# Shaping a nanobody against Sm protein F

The surface this nanobody covers on eukaryotic Sm protein F includes a helix bearing proline and leucine side chains, the edge of a β-strand, and neighbouring loops. The binder meets it with both its CDR loops and its framework. Every structure and outcome here is a computed prediction, and none is a laboratory measurement.

Target sequence: MSLTIKNPKQLLQELTGKSVAVKLKWGMEYRGVLKSFDNYMNFQLLNTEEYIDGVSQGNLGECLIRAHMP

Starting binder: QLQLVETGGGLVKPGGSLRLSCVVSGFTSDNYYAAWVRQAPGKELEWVSSINGRDGDTYYEDSVKGRFTISTDNAKNTLYLQMSSLKPEDTAVYYCARFDLGEIATIYWGQGTQVTVSS

Structure prediction before any mutation:
């Protein structure tokens, strides 16, 4: 990881296929397998579980997460 | 719980300077990347700069190289973006992002701070 990774795109490429958590504001969190990402921080997750304030709300399957909210 | 808060945005004339700050609370390890990302009006997000928390290695998008400097202050748990020689094209909302690389990689976002470069 640290020796070969120089920028955020390389980091996200390394994470593709692995479990990730995306934490948003107000206690929302999405955990799933990173299927894909783009240069605009949209994340497509598989087997996605939604958490609110640490409490599971259920599985959403495949979904698109916009990691930033305007 | 880790939180990110951006400050330091504002209105500045072309050629001016600003320093953005991102205060990190709940810091857990040095195994992370931190980054500044921006979104200009009507445009998609753009990576600006990043820093590796363990070795301090940095990355800059070509359009800002030589004008912007990313840094951290361990005593204050703060990430900075020093912006110099600002241009109208730098006008955007700037976001702080952090990628905590523990057992499950965790991605955190700030709310953003507005930077406006105008005469």
């Amino acid at each position: 990881m640290s020796l070969t990774i120089k920028n955020p795109k390389q980091l996200l490429q390394e994470l593709t296929g692995k479990s990730v958590a995306v934490k948003l504001k107000w206690g929302m969190e999405y955990r799933g397998v990173l299927k894909s990402f783009d240069n605009y921080m949209n994340f497509q997750l598989l087997n996605t579980e939604e958490y609110i304030d640490g409490v599971s709300q259920g599985n959403l399957g495949e979904c698109l997460i916009r990691a930033h909210m305007p | 719980q880790l939180q990110l808060v951006e400050t330091g945005g504002g209105l500045v004339k072309p050629g001016g300077s600003l320093r953005l700050s991102c205060v990190v609370s709940g810091f857990t390890s040095d195994n992370y990347y931190a980054a500044w990302v921006r979104q200009a009006p009507g445009k998609e997000l753009e990576w600006v700069s990043s820093i590796n928390g363990r070795d301090g290695d940095t990355y800059y998008e070509d359009s800002v190289k030589g004008r912007f400097t990313i840094s951290t202050d361990n005593a204050k748990n703060t990430l900075y973006l020093q912006m110099s020689s600002l241009k109208p094209e730098d006008t955007a909302v700037y976001y702080c992002a952090r990628f905590d690389l523990g057992e499950i990689a965790t991605i955190y976002w700030g709310q953003g701070t507005q930077v406006t470069v105008s005469s």

Residues are numbered sequentially along each chain, not by an antibody scheme. Each design is compared with its parent, the best design so far.

## Tyr33→Met and Ala105→Pro

Are these changes neutral as far as binding goes?

Result: No, they are predicted to be beneficial, and this design becomes the parent. In CDR1, Tyr33 hydrogen-bonds to the backbone of target Ile5 and touches Ile5 and Leu11. Met33 gives up that bond and lies against target Lys6, Pro8 and Leu11, where a flexible, nonpolar chain may fit well. In CDR3, Pro105 keeps alanine's contact with target Leu15 and its backbone bond to Ala21, perhaps while stiffening the loop. This design cannot separate the two contributions.

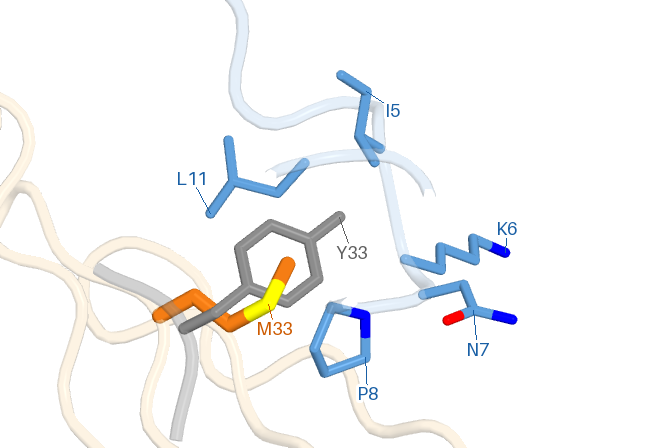
Tyr33→Met beside target Ile5, Lys6, Pro8 and Leu11, with the old side chain gray, the new one orange and target residues blue. Only one of the repeated predictions is pictured each time, with dashes for its possible hydrogen bonds; some don't hold up in repeat predictions, and the text doesn't count them.

## Ile104→Pro and Thr106→Val

What does this pair do to the interaction with the target?

Result: Nothing notable; the modelled interaction holds, and the parent stays. Ile104 rests on target Val20, whereas proline only grazes Ser19 and Val20. Val106, similar in shape to threonine, still meets target Ala21 and Lys23, so the hydroxyl seems dispensable.

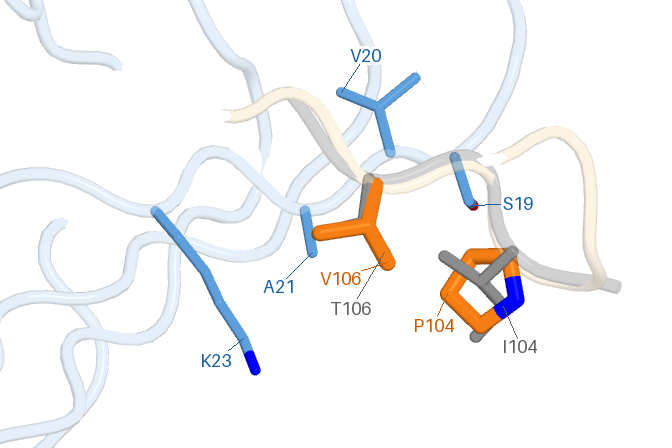
Ile104→Pro and Thr106→Val beside target Ser19, Val20, Ala21 and Lys23.

## Tyr59→Thr

How does this change affect complex formation?

Result: It is predicted to leave complex formation about the same, and is not kept. Threonine preserves this CDR2 position's contact with target Lys6 and adds a hydrogen bond to its backbone. Elsewhere, binder Asn52 loses its bond to target Leu3, so gains and losses may cancel.

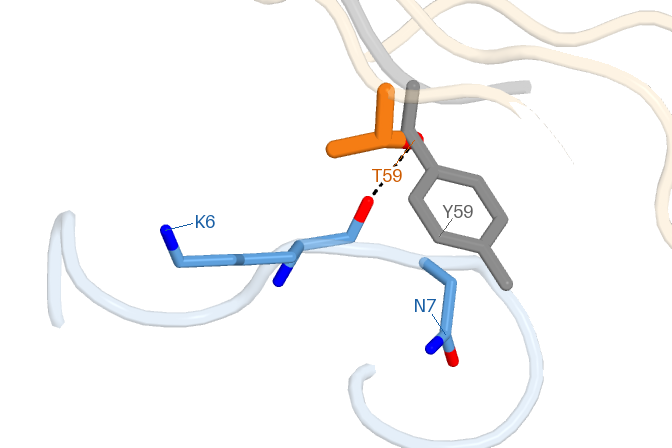
Tyr59→Thr with target Lys6 and Asn7.

## Asn52→Ile and Tyr108→Gln

With these changes, does the binder become less sticky toward the target?

Result: No, it is predicted to become stickier, and both changes carry forward. Ile52 loses asparagine's hydrogen bond to the backbone of target Leu3 and finds no lasting partner. Gln108 touches target Lys23, as tyrosine does. Neither site explains the gain directly, although new contacts appear between binder Ala35 and target Pro8, and between binder Ile107 and target Leu12.

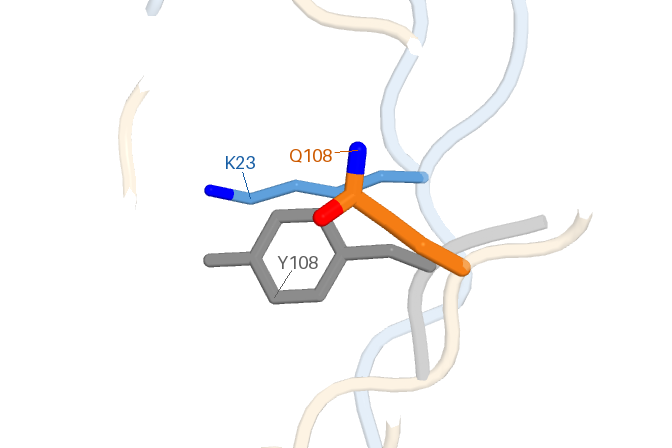
Tyr108→Gln next to target Lys23.

## Thr106→Glu

Is this change tolerated without loss of affinity?

Result: Yes, predicted affinity is about unchanged, and the parent stays. Glutamate forms a salt bridge with target Lys23, but loses threonine's contact with Ala21 and sits near the target's negatively charged Glu29. That repulsion may offset the attraction, which is why a new charge must be weighed against all its neighbours.

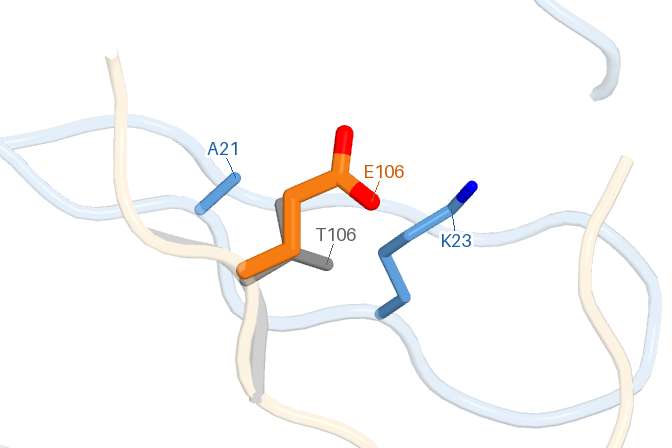
Thr106→Glu with target Ala21 and Lys23.

## Met33→Ala

Is this a neutral change for binding?

Result: No, it is predicted to be detrimental, so methionine stays. In this parent, Met33 reaches target Ile5, Lys6, Asn7, Pro8 and Leu11, while alanine merely brushes Leu11. A methyl group is probably too short to cover this patch, and new contacts elsewhere do not appear to compensate.

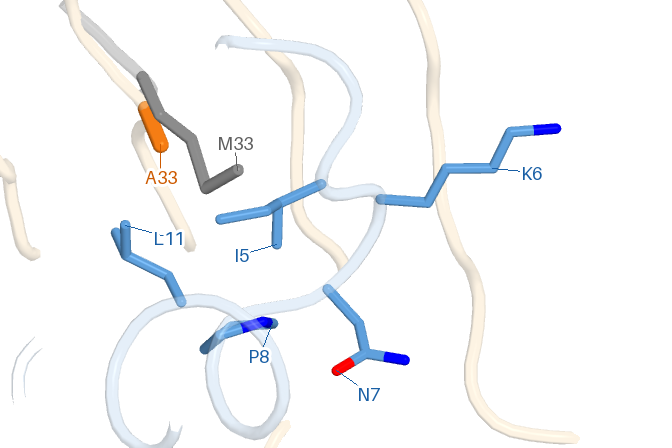
Met33→Ala among target Ile5, Lys6, Asn7, Pro8 and Leu11.

## Thr106→Trp and Ile107→Glu

What do these changes do to the interaction?

Result: They greatly loosen the predicted interaction and are dropped. In the parent, Thr106 touches target Ala21 and Lys23. Ile107 makes backbone hydrogen bonds with the same two residues, its side chain nestled among target Leu12, Val20, Val22 and Phe43. The variant has no reliable placement, so its contacts are unknown. Burying a charge in that oily site is a plausible cause, though the bulky tryptophan may contribute.

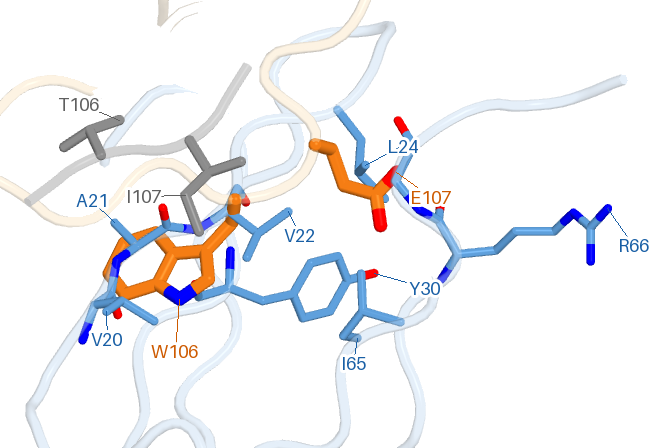
Thr106→Trp and Ile107→Glu laid onto the parent's pose, near target Val20, Ala21, Val22 and Leu24.

## Met33→Ala and Pro105→Ala

What outcome would you predict for complex formation?

Result: It is predicted to be strongly disfavoured, and the parent stays. Ala33 holds none of methionine's contacts steadily, while Ala105 retains proline's contact with target Leu15 and backbone bond to Ala21. The setback exceeds that of Met33→Ala alone in the same parent, suggesting that proline matters. Since its contacts are preserved, its value may lie in restraining the backbone.

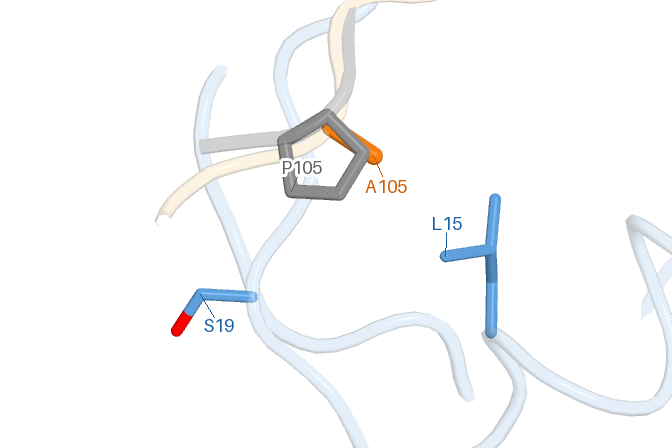
Pro105→Ala near target Leu15 and Ser19.

## Phe27→Gln and Gln108→Trp

Does this pair make the binder less sticky?

Result: Yes, it is predicted to be less sticky, and neither change is kept. Phe27 in CDR1 skims target Lys23, and glutamine loses even that. Trp108 still lies against Lys23. Binder Leu2 and Ile107 lose contact with target Lys23 and Leu12 respectively, but they also do so with the neutral Thr106→Glu, so the contacts leave the cause unclear.

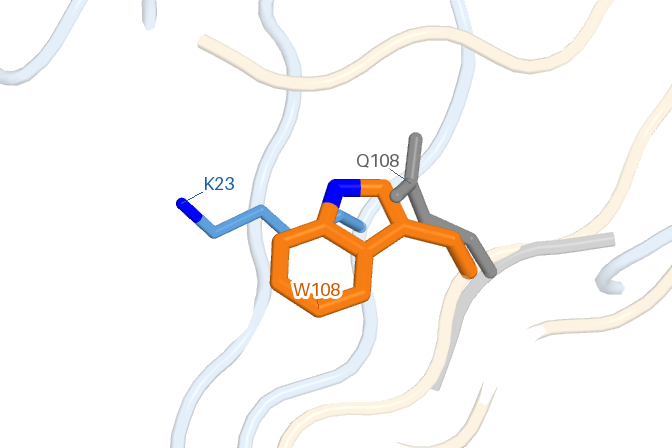
Gln108→Trp beside target Lys23.

## Ala35→Leu and Leu101→Ile

Can the binder take these changes without losing affinity?

Result: No, predicted affinity falls, and the parent stays. Leu35 touches target Pro8, as alanine does. Ile101 keeps target Leu11 and adds Met1 and Leu3, but binder Leu45 loses a backbone hydrogen bond with target Asn39. Extra bulk at 35 or altered branching at 101 may disturb the fit; touching more of the target does not guarantee a gain.

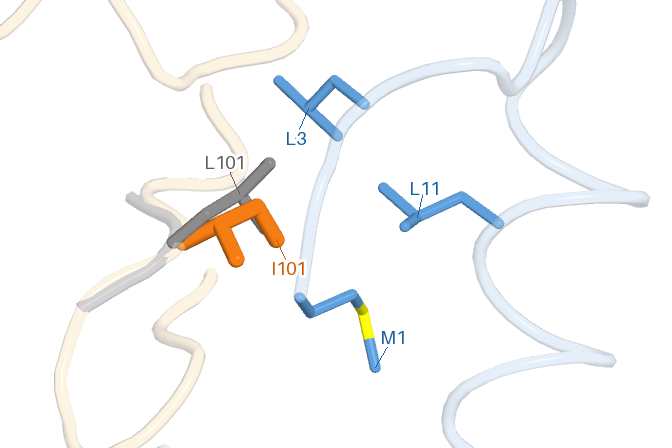
Leu101→Ile with target Met1, Leu3 and Leu11.

## Tyr59→Trp

Is this change neutral as far as binding goes?

Result: No, it is predicted to be beneficial, and this design becomes the parent. Tyrosine contacts only target Lys6, while tryptophan spans Lys6, Asn7 and Pro8. Binder Ser50 also gains contact with target Pro8, and binder Asp57 with target Lys6. The broader ring probably covers the approach to the helix better than either tyrosine or threonine.

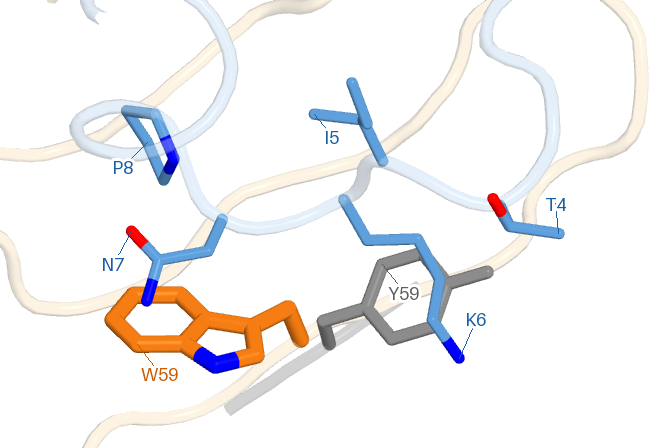
Tyr59→Trp along target Thr4, Ile5, Lys6, Asn7 and Pro8.

## Met33→Glu and Thr58→Gln

What happens to the interaction with this pair?

Result: Nothing notable; the computed interaction holds, and the parent stays. Glu33 keeps target Lys6 and Leu11 and trades Pro8 for Leu3. Position 58 only grazes target Lys6 with either side chain. Glutamate may be long enough to replace some of methionine's packing, with the nearby lysine making its charge acceptable.

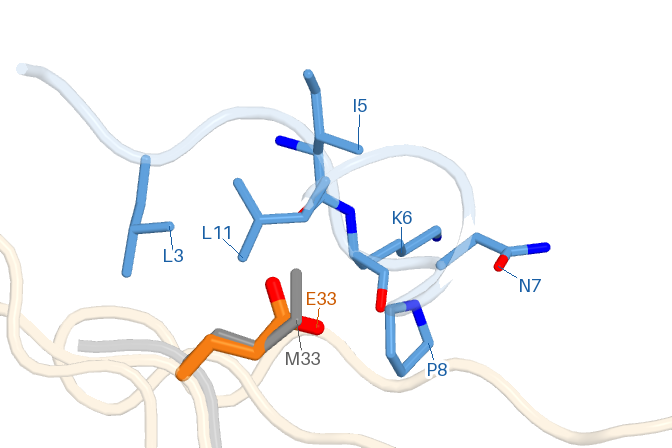
Met33→Glu near target Leu3, Lys6, Pro8 and Leu11.

## Met33→Lys

How does complex formation respond to this change?

Result: It is predicted to be strongly disfavoured, so Met33 remains. Lysine hydrogen-bonds to the backbone of target Ile5 and touches Lys6, but loses Pro8 and Leu11. The salt bridge between binder Asp57 and target Lys6 also disappears. Given that glutamate is tolerated, the likely trouble is a positive charge beside target Lys6, together with lost helix contact.

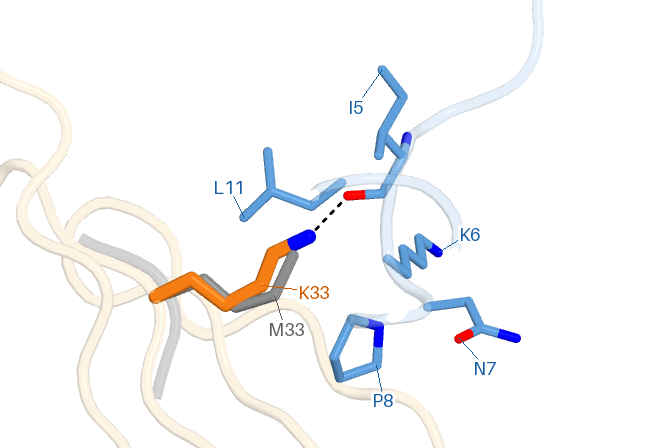
Met33→Lys beside target Ile5, Lys6, Pro8 and Leu11.

## Ile104→Val

With this change, is the binder less sticky toward the target?

Result: No, it is predicted to be about equally sticky, and the parent stays. Valine is one carbon smaller but still rests on target Val20. As the earlier proline design also suggests, this position seems undemanding.

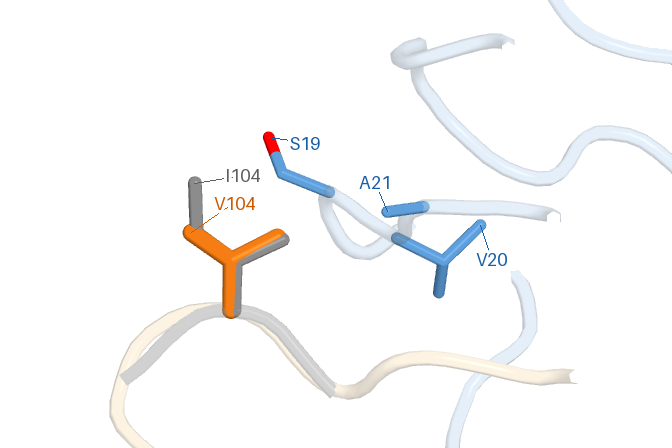
Ile104→Val with target Ser19, Val20 and Ala21.

## Phe99→Lys and Thr106→Ile

Is this pair tolerated without loss of affinity?

Result: No, predicted affinity drops sharply, and both changes are discarded. The parent's Phe99, in CDR3, covers target Pro8, Leu11 and Leu12, while its Thr106 meets target Ala21 and Lys23. The variant cannot be placed on the target with confidence. Because position 106 accepts valine and glutamate, suspicion falls on lysine facing the nonpolar helix, though that change is not tested alone.

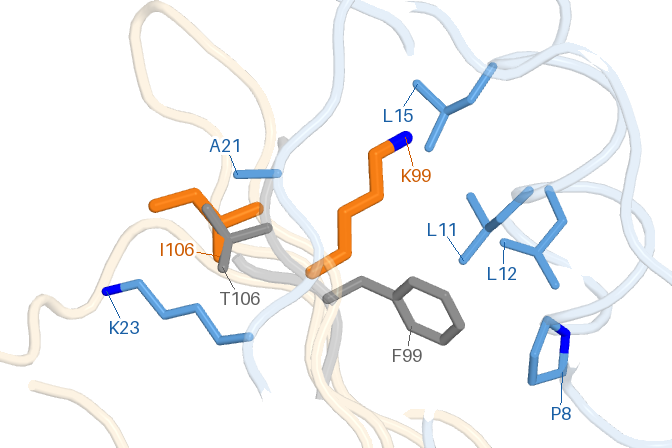
Phe99→Lys and Thr106→Ile with target Pro8, Leu11, Leu12, Ala21 and Lys23.

## Trp59→Gln and Ile107→Gln

Are these changes neutral for binding?

Result: No, they are predicted to be highly detrimental, and the parent stays. Gln59 keeps target Lys6 but loses Asn7 and Pro8. Gln107 preserves the backbone bonds to target Ala21 and Lys23, yet sets a polar side chain against Val22 and Phe43. The binder also shifts on the target and sheds some framework contacts. Reduced coverage at 59 and mismatched polarity at 107 could both contribute.

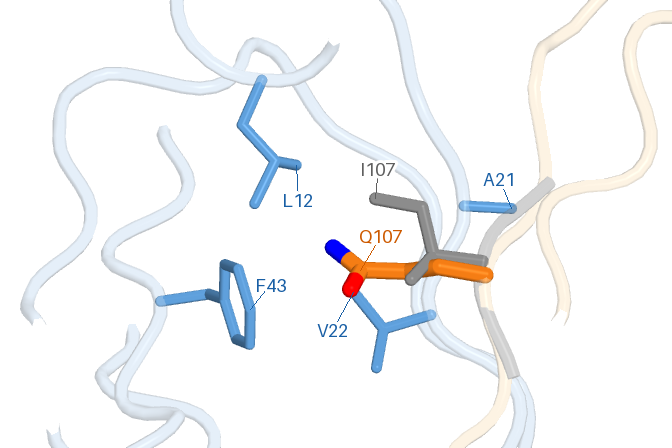
Ile107→Gln among target Leu12, Ala21, Val22 and Phe43.

## Trp59→His and Phe99→Ser

What does this pair do to the interaction?

Result: It greatly loosens the modelled interaction and is not kept. His59 retains target Lys6 but not Asn7 or Pro8. Ser99 scarcely reaches target Leu11, giving up phenylalanine's cover of Pro8 and Leu12. Binder Trp109 also loses target Val22, Leu24 and its hydrogen bond to the Ala67 backbone. Shrinking both side chains probably leaves the helix poorly covered, but their shares of the loss are unknown.

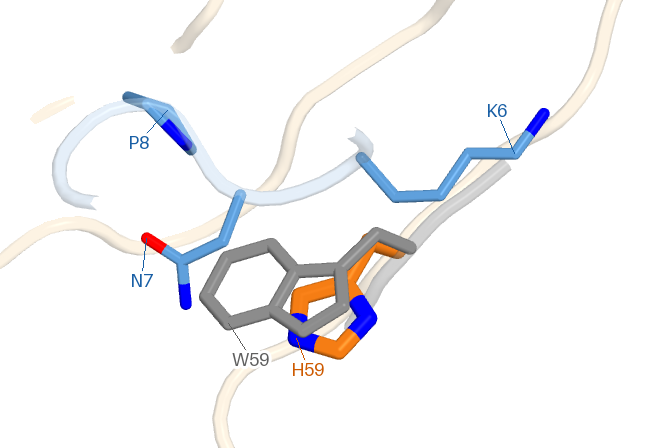
Trp59→His with target Lys6, Asn7 and Pro8.

## The final design

The best design carries Tyr33→Met, Asn52→Ile, Tyr59→Trp, Ala105→Pro and Tyr108→Gln. It is predicted to bind far better than the starting nanobody, and its interface is modelled with confidence.

Final sequence: QLQLVETGGGLVKPGGSLRLSCVVSGFTSDNYMAAWVRQAPGKELEWVSSIIGRDGDTWYEDSVKGRFTISTDNAKNTLYLQMSSLKPEDTAVYYCARFDLGEIPTIQWGQGTQVTVSS

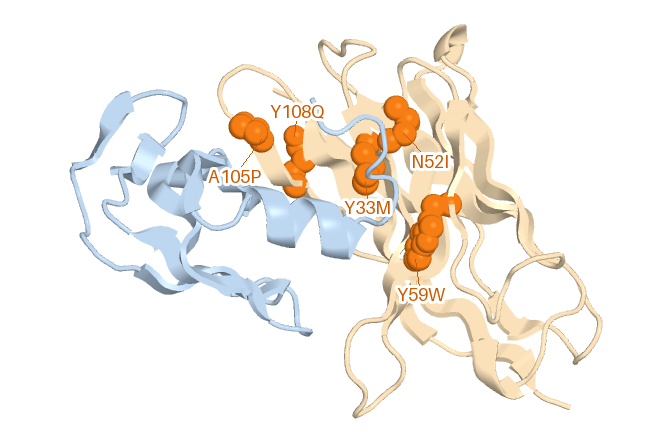
The whole final complex, with the target pale blue, the binder pale orange and side chains that differ from the start as orange spheres.

## What this target wants from a binder

The predictions favour broad, largely nonpolar cover of the target's helix and the loop before it, supplied by binder Met33, Trp59 and probably Phe99. Along the target's strand, they favour proline at binder position 105 and a hydrophobic side chain such as isoleucine at 107, both making backbone hydrogen bonds. Framework residues Leu45, Trp47 and Trp109 complete the modelled interface around target Met41, though none is varied here.

Binder positions 104 and 106 appear to allow some variety. The predictions argue against alanine or lysine at 33. They also discourage polar or charged side chains at 99 and 107, although that evidence comes only from paired changes.